Changes to a minibinder against a VRR-NUC domain protein

The target is a VRR-NUC domain-containing protein from Pasteurellaceae.

Target sequence: MNEPDFTRAVHKRLSNTVWAWKINDNYMGGIPDAYYRSVNGGRELWVEYKYLKSLPKRANTKIVPALSALQLKMLNDTLQAKQQAVVIIGYESRGIVLENPEEWVQGVAVDTFIERLMGYHQLAGYIESKVLR

Starting binder sequence: SAAERLRLIREFFSFLVENPDAALEAVQSGEAEEFVDRILEAAAPSENAADMYAPLRSILLVPLRSFAEFVEERRRRERQ

The two are predicted to dock like this:
């Protein structure tokens, strides 16, 4: 399991009313990995995906998403433009959503990470809920 | 700049979602490049628009075709 496999698995659970476009490495400049929009109107959602193969051993160790300075800037610029952006960190067949920009920089403790893990269906439901509004 | 590039991409995607028939027709009629050019010119009609467009033009064809496929699939399902 890797980041592309994880992202693809989330996309398979999306409603057919949600257009999902995954940005491949053929575009420059730190644009978030994925774009989602409902064709029934509503809002857009930008997602930067990360994937962890293993967790730190200590419960209070911070898991910080591996964002480049440009990726972090683009996520914050999206929020300043009053659009929605999150980071999703996958682990095995589950993932956590980081909505708060402070979490993008400071991370979350391992025990918080584990507590907040969602399965593929829950993640797809999260994405759908953000774009239908 | 990176901020302007992101804004143009967002405006392009918004236009696709708001105009699915036009996007699909542009792809099916072989006018996808012209369609992208018109949208980018409308979104950034400034003196340096051509410089802003150069890297985006061919890159945005990929999501345009992805979106057109999405629209076509939804219509096929709606026809039952």
């Amino acid at each position: 399991m890797n980041e592309p496999d994880f992202t693809r698995a989330v996309h398979k659970r999306l409603s057919n009313t949600v257009w999902a476009w995954k940005i491949n490495d053929n575009y420059m400049g730190g644009i978030p990995d994925a774009y989602y929009r409902s064709v029934n109107g509503g809002r857009e959602l930008w997602v930067e995906y990360k994937y962890l193969k293993s967790l730190p051993k200590r419960a209070n160790t911070k898991i910080v998403p591996a964002l480049s300075a440009l990726q972090l800037k683009m996520l914050n610029d999206t929020l300043q433009a009053k659009q929605q952006a999150v980071v999703i960190i996958g682990y095995e067949s589950r993932g956590i959503v980081l909505e708060n920009p402070e979490e993008w920089v400071q991370g979350v403790a391992v025990d918080t990470f584990i507590e907040r893990l969602m399965g593929y269906h829950q993640l797809a439901g999260y994405i759908e809920s953000k774009v239908l509004r | 700049s990176a901020a302007e590039r992101l804004r143009l991409i967002r405006e392009f995607f918004s236009f696709l979602v708001e105009n699915p028939d036009a996007a699909l027709e542009a792809v099916q009629s072989g006018e996808a490049e012209e369609f992208v050019d018109r949208i980018l010119e409308a979104a950034a009609p400034s003196e340096n628009a051509a410089d802003m467009y150069a890297p985006l033009r061919s890159i945005l064809l990929v999501p345009l075709r992805s979106f057109a496929e999405f629209v076509e699939e939804r219509r096929r399902r709606e026809r039952q």

Every structure and binding outcome described here is computed rather than measured.

Q: How does the starting binder respond to p.Arg5Ile/p.Pro63Met, in its helices 1 and 4?

A: It ranks far lower. In the parent, Arg5 lies against target Tyr27, and Pro63 against target Trp19 and Trp21. The longer methionine may crowd those rings, but the variant cannot be placed reliably on the target, so the cause is uncertain.

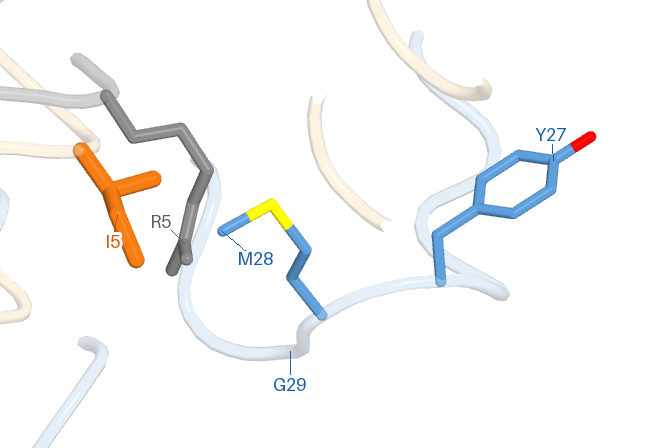
Close-up of p.Arg5Ile, with the old side chain gray, the new one orange, and target Tyr27, Met28 and Gly29 blue. The close-ups each come from a single predicted structure, whose polar contacts are dashed; the discussion ignores those that don't recur across predictions.

Q: What does p.Phe13Lys/p.Phe67Trp do to the same parent?

A: It is predicted to weaken binding greatly. Binder Phe13 sits among target Trp19, Trp21, Tyr35 and Trp46, while binder Phe67 meets target Trp19. No dependable pose emerges for the variant. Burying a charged lysine among aromatic rings is probably costly, though the bulkier tryptophan may also contribute.

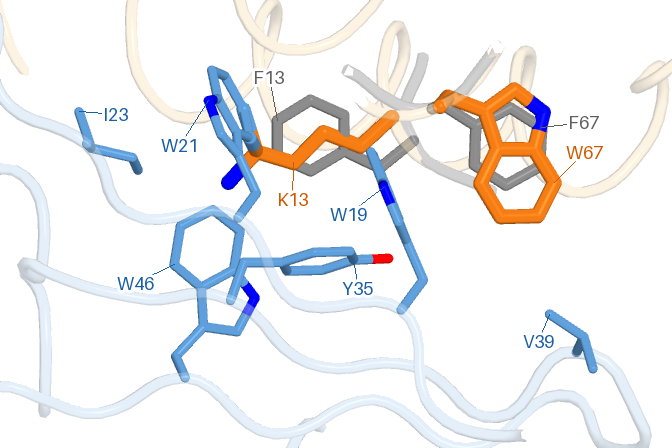
The p.Phe13Lys/p.Phe67Trp changes with target Trp19, Trp21, Tyr35 and Trp46.

Q: How does p.Ala3Ser/p.Phe13Leu, within helix 1, fare?

A: It ranks higher and becomes the parent. Binder Ala3 only grazes target Asp77, whereas serine hydrogen-bonds to target Lys73 and Asp77. Binder Leu13 gives up target Trp21 but keeps Trp19, Tyr35 and Trp46. Either the new polar bonds or leucine's fit could outweigh the lost salt bridge between binder Arg10 and target Glu44.

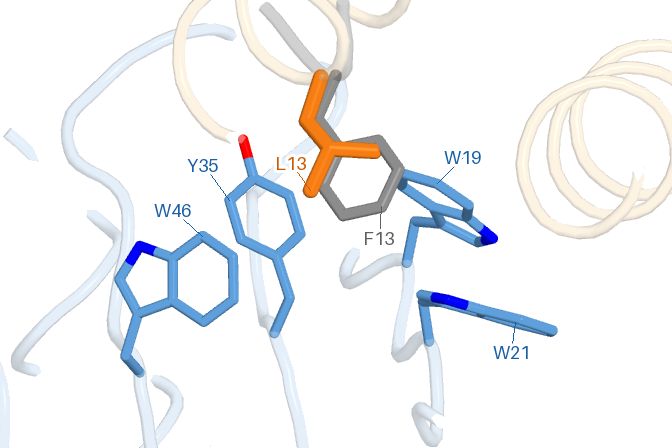
The p.Phe13Leu change with target Trp19, Trp21, Tyr35 and Trp46.

Q: What follows from p.Glu18Tyr/p.Phe67Trp/p.Arg74Leu?

A: The variant is far inferior by the score. Tyrosine cannot reproduce binder Glu18's salt bridge to target Arg37, nor leucine the hydrogen bond from binder Arg74 to the backbone of target Asn16. The ring facing target Trp19 also grows. Without a trustworthy model of the complex, all three remain suspects.

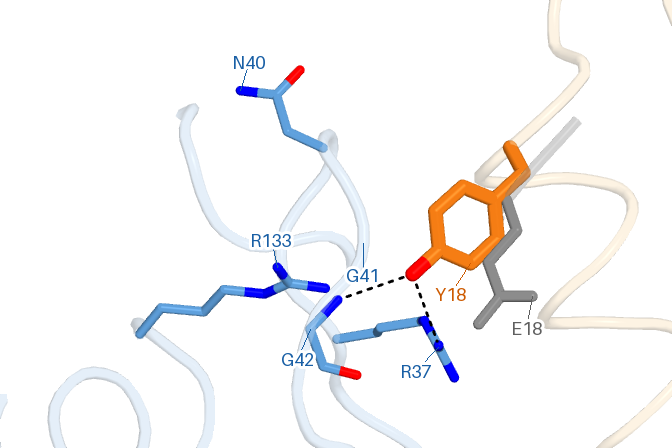
The p.Glu18Tyr change with target Arg37, Asn40 and Arg133.

Q: Where does p.Leu13Met/p.Phe67Val rank?

A: Far lower than the parent. Binder Met13 keeps target Trp19 and Tyr35 but trades Trp46 for Trp21. Binder Val67 still touches target Trp19, yet nearby binder Phe70 loses target Asn16 and Thr17. The small, branched valine may support helix 4 poorly, although this round does not separate the changes.

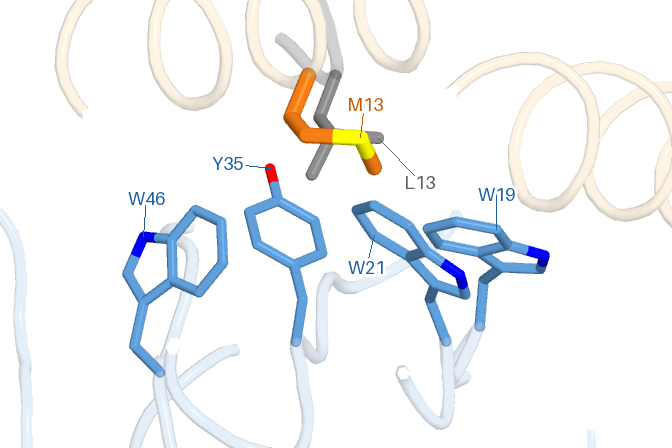
The p.Leu13Met change with target Trp19, Trp21, Tyr35 and Trp46.

Q: What is the effect of p.Val62Asp/p.Ser66Ile/p.Arg77Tyr, all in helix 4?

A: The variant is predicted to bind more weakly. Before and after, binder positions 62 and 77 merely brush target Trp21 and Asn16, respectively. Isoleucine removes binder Ser66's hydrogen bond to target Trp19 and adds little packing, a plausible cost. Binder Glu18's salt bridge to target Arg37 also disappears.

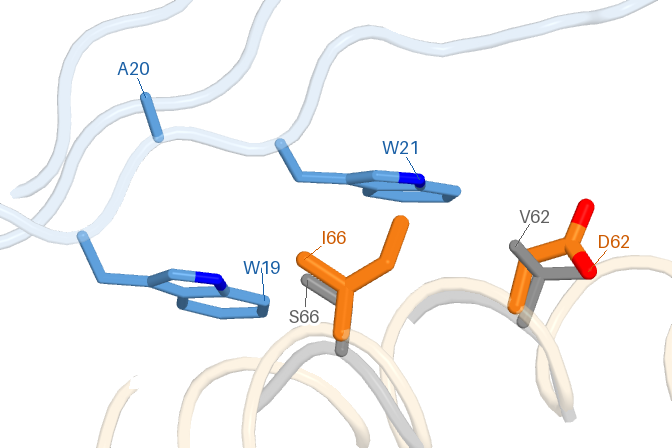
The p.Val62Asp/p.Ser66Ile changes with target Trp19, Ala20 and Trp21.

Q: How does p.Leu13Ala/p.Ser14Trp compare with the parent?

A: It is predicted to bind much more weakly. Binder Ala13 retains target Tyr35 but no longer reaches Trp19 or Trp46. Where serine makes only slight contact, binder Trp14 rests on target Arg37 and hydrogen-bonds to target Glu44. These additions may not repay the lost hydrophobic packing, or the large ring may itself disturb the fit.

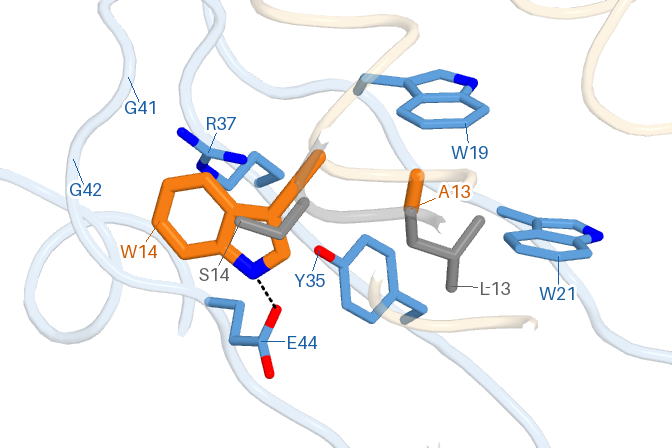
The p.Leu13Ala/p.Ser14Trp changes with target Trp19, Tyr35, Arg37 and Glu44.

Q: What happens with p.Arg5Met/p.Pro63Gln/p.Phe67Trp?

A: The design ranks far lower. Binder position 5 stays on target Met28. Unlike proline, binder Gln63 hydrogen-bonds to target Trp21 but leaves Trp19, while binder Trp67 touches both rings. Binder Phe70 loses target Asn16 and Thr17, suggesting that the added bulk alters how helix 4 sits.

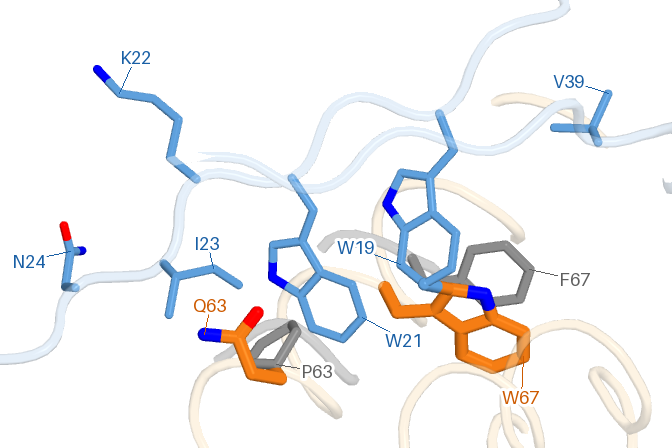
The p.Pro63Gln/p.Phe67Trp changes with target Trp19, Trp21 and Lys22.

Q: What comes of p.Ala2Trp/p.Leu16Val/p.Phe70Trp?

A: The result is inferior by the score. Binder Trp2 adds target Leu70 and Lys73 to alanine's contact with target Met74, and binder Trp70 keeps phenylalanine's partners. However, shortening binder Leu16 to valine forfeits target Trp19. Hydrogen bonds from binder Ser3 to target Lys73 and binder Ser66 to target Trp19 also vanish. These losses may outweigh the extra packing.

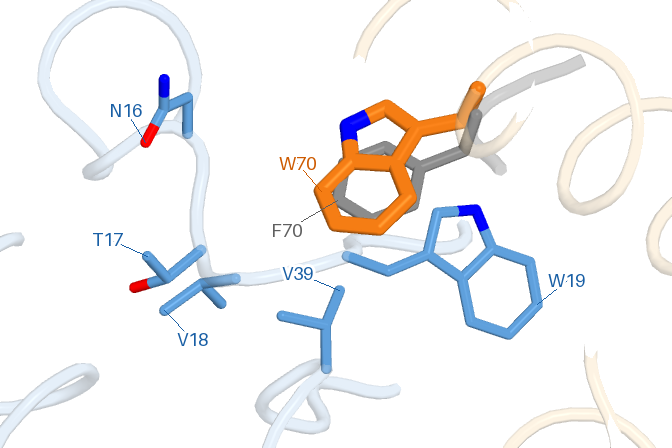
The p.Phe70Trp change with target Asn16, Thr17, Val18, Trp19 and Val39.

Q: What does p.Pro63Ala do on its own?

A: It is predicted to strengthen binding and is carried forward. Proline touches target Trp19 and Trp21; alanine keeps only Trp21, which binder Ile59 now also meets. The contacts alone do not explain the gain. Alanine stays small while restoring the backbone NH that proline lacks, so it may allow a more regular helix 4.

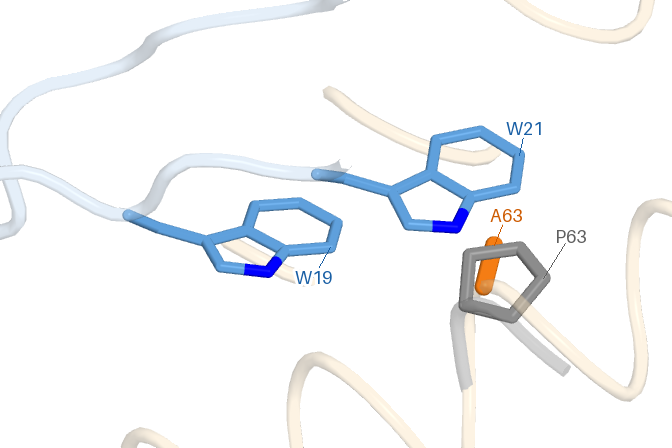
The p.Pro63Ala change with target Trp19 and Trp21.

Q: How does the new parent respond to p.Ala63Gln/p.Phe67Arg?

A: Predicted binding weakens sharply. Binder Gln63 adds hydrogen bonds to target Trp21 and the backbone of target Lys22, and binder Arg67 remains on target Trp19. Binder Ser66, however, stops packing against target Trp21. Long polar side chains probably suit this aromatic surface poorly, even when they find hydrogen bonds.

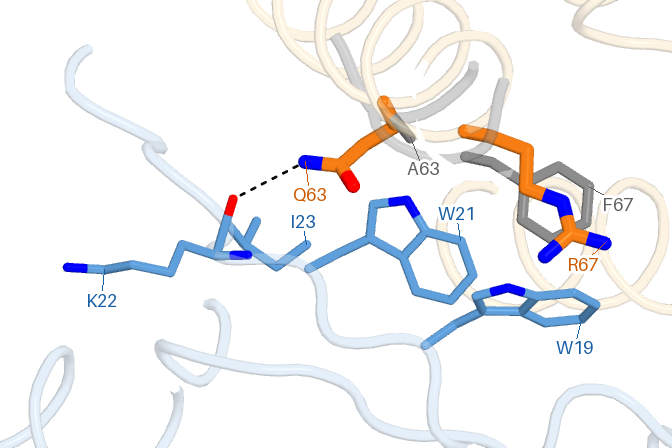
The p.Ala63Gln/p.Phe67Arg changes with target Trp19, Trp21, Lys22 and Ile23.

Q: What is the outcome of p.Leu6Phe/p.Ser14Asp, in helix 1?

A: The pair is superior by the score, and both changes are kept. Binder Phe6 retains leucine's partners, target Trp46 and Met74, and extends to target Ile31 and Pro32. Binder Asp14 replaces serine's hydrogen bond to target Arg37 with a salt bridge and hydrogen-bonds to target Gln83. Broader packing, complementary charge or both may be responsible.

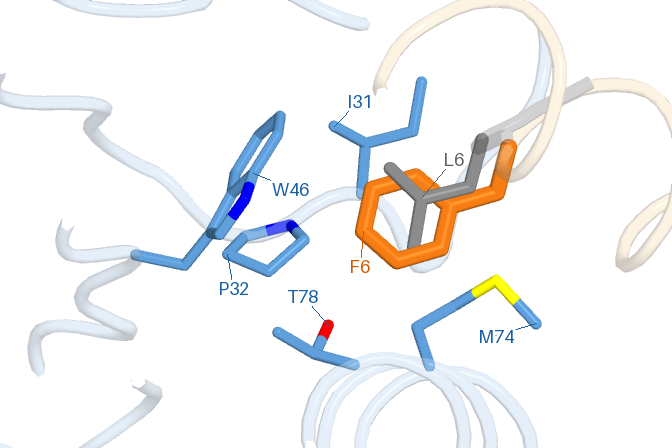
The p.Leu6Phe change with target Ile31, Pro32, Trp46 and Met74.

Q: How does p.Phe6Leu/p.Phe70Glu fare?

A: It ranks far lower. The binder shifts, and its Leu6 exchanges target Ile31 and Pro32 for Thr78. Binder Phe70 covers target Thr17, Val18, Trp19 and Val39, of which glutamate keeps only Trp19. Since earlier parents carry Leu6, replacing the ring at position 70 with a charge seems the larger cost.

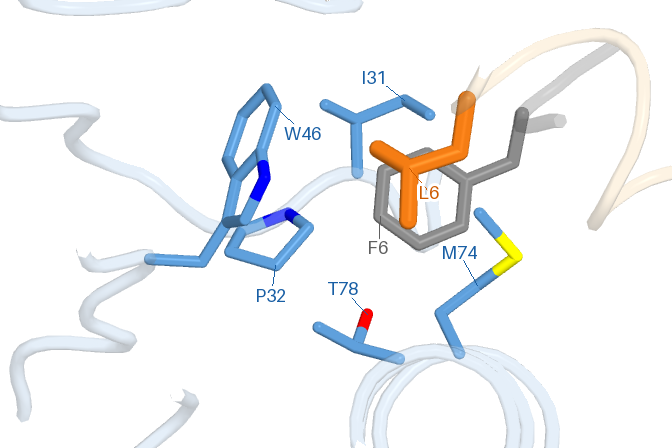
The p.Phe6Leu change with target Ile31, Pro32, Trp46, Met74 and Thr78.

Q: What does p.Phe70Asn do on its own?

A: It is predicted to weaken binding greatly. Binder Asn70 touches target Trp19 and hydrogen-bonds to the backbone of target Ala20, but abandons target Thr17, Val18 and Val39. This round isolates position 70 and suggests that a polar bond cannot replace the ring's broad nonpolar contact.

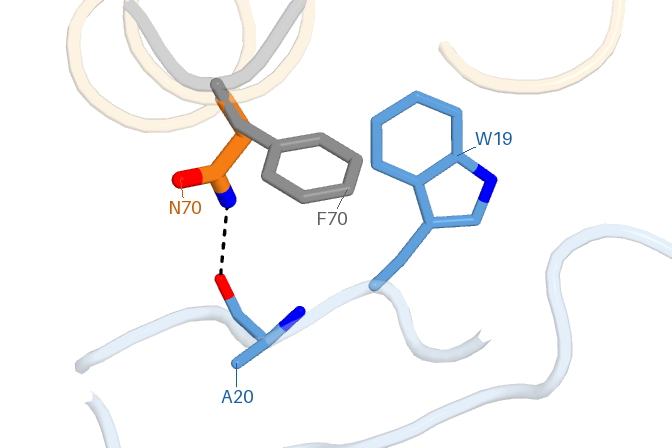
The p.Phe70Asn change with target Trp19 and Ala20, the old binder superimposed on the new pose.

Q: Where does p.Met52Leu/p.Val62Asp rank?

A: About level with the parent, which is retained. Binder position 52 has no persistent target contact with either side chain. At binder position 62, valine's packing against target Trp21 gives way to a hydrogen bond from aspartate, apparently an even trade. This hints that p.Val62Asp is not the main cost in its earlier combination with p.Ser66Ile/p.Arg77Tyr.

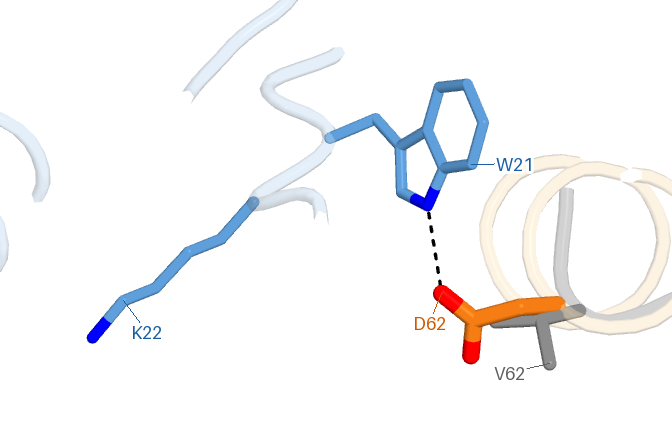
The p.Val62Asp change with target Trp21 and Lys22.

Q: What follows from p.Arg5Gln/p.Leu8Phe/p.Asp51Arg?

A: The variant is predicted to bind more tightly and becomes the parent. Binder Gln5 lies against target Met28, as arginine does, while binder positions 8 and 51 make no lasting target contact before or after. Binder Leu13 loses target Trp19, and binder Pro55 loses target Met28. The contacts leave this gain unexplained.

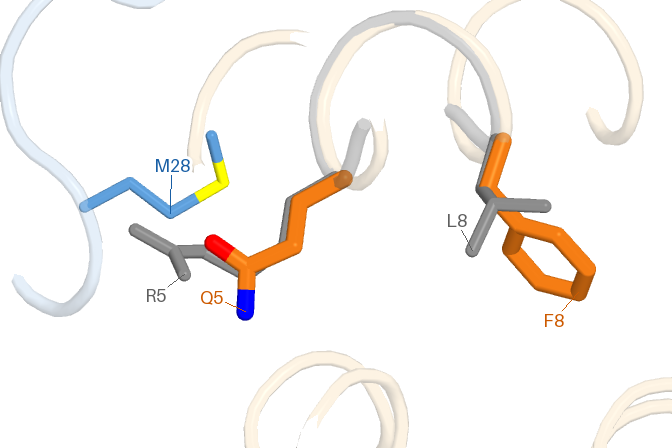
The p.Arg5Gln/p.Leu8Phe changes with target Met28.

Q: What is the effect of p.Val17Glu/p.Ala63Gln?

A: The design is far inferior by the score. In the parent, Val17 rests on target Trp19 and Arg37, and Ala63 on target Trp21. The variant has no reliable placement. Both changes put longer polar groups at compact nonpolar contacts, where they may fit badly.

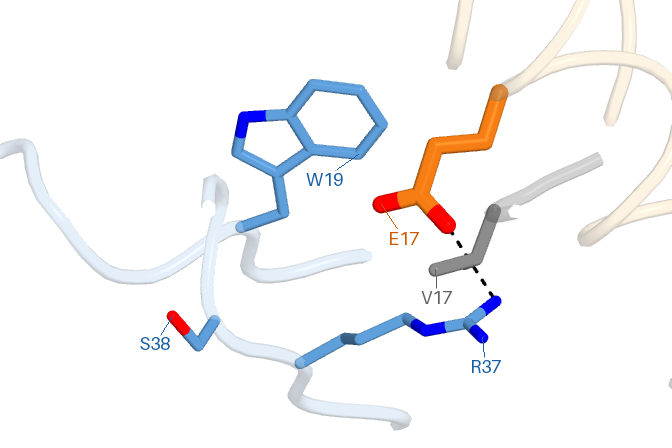
The p.Val17Glu change with target Trp19, Arg37 and Ser38.

Q: How does p.Leu56Met/p.Arg74Tyr, in helix 4, compare?

A: Predicted binding is essentially unchanged, and the parent stays. Methionine loses binder Leu56's marginal contact with target Met28. Tyrosine drops binder Arg74's hydrogen bond to target Asn16 but preserves the packing against target Thr17 and Val39, which may matter more here.

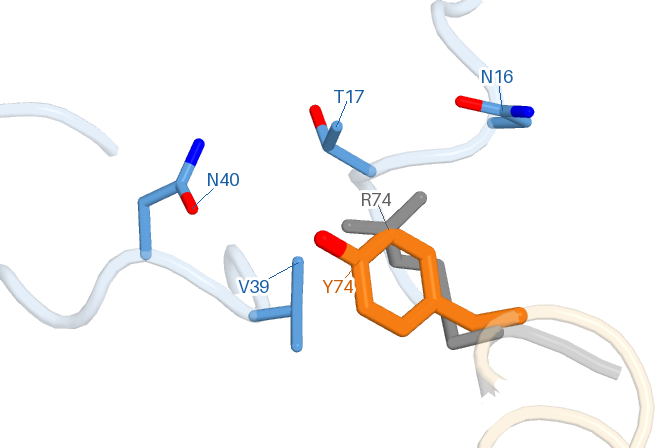
The p.Arg74Tyr change with target Asn16, Thr17 and Val39.

The best design overall carries p.Ala3Ser/p.Arg5Gln/p.Leu6Phe/p.Leu8Phe/p.Phe13Leu/p.Ser14Asp/p.Asp51Arg/p.Pro63Ala. It ranks far higher than the starting binder, and its interface is predicted with confidence.

Final binder sequence: SASEQFRFIREFLDFLVENPDAALEAVQSGEAEEFVDRILEAAAPSENAARMYAPLRSILLVALRSFAEFVEERRRRERQ

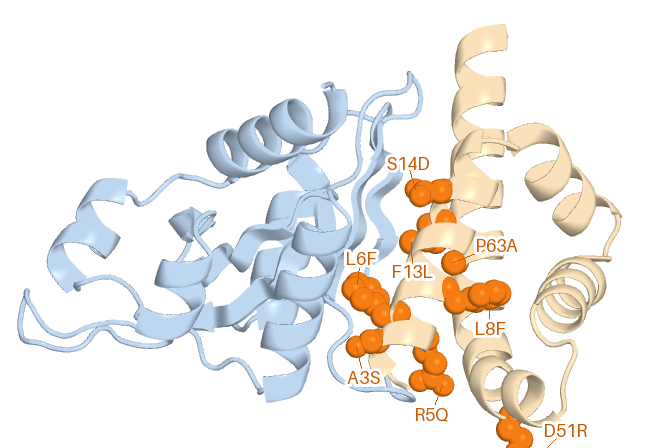
The whole final complex, with the target pale blue, the binder pale orange and side chains that differ from the start as orange spheres.

The predictions favor a binder whose helices 1 and 4 cover target Trp19, Trp21, Tyr35 and Trp46 with well-fitted nonpolar side chains. On helix 1, they favor an aromatic Phe6 reaching target Ile31 and Pro32, a medium-sized Leu13 among the rings, and a compact Val17 on target Trp19. Polar partners complement this packing: binder Ser3 for target Lys73 and Asp77, and binder Asp14 for target Arg37. These preferences come from combined changes, so their individual shares are unknown.

On helix 4, single changes give the clearest evidence, favoring alanine over proline at position 63 and phenylalanine over asparagine at position 70. The predictions also favor keeping binder Phe67 and the hydrogen-bonding Ser66 against target Trp19, while binder positions 62 and 74 appear to allow some variation. They argue against a polar residue at 70 and, less directly, against long side chains at 63, tryptophan, valine or arginine at 67, and lysine, alanine or methionine at 13. In these models, an added hydrogen bond seldom makes up for disturbed packing around the target's tryptophans.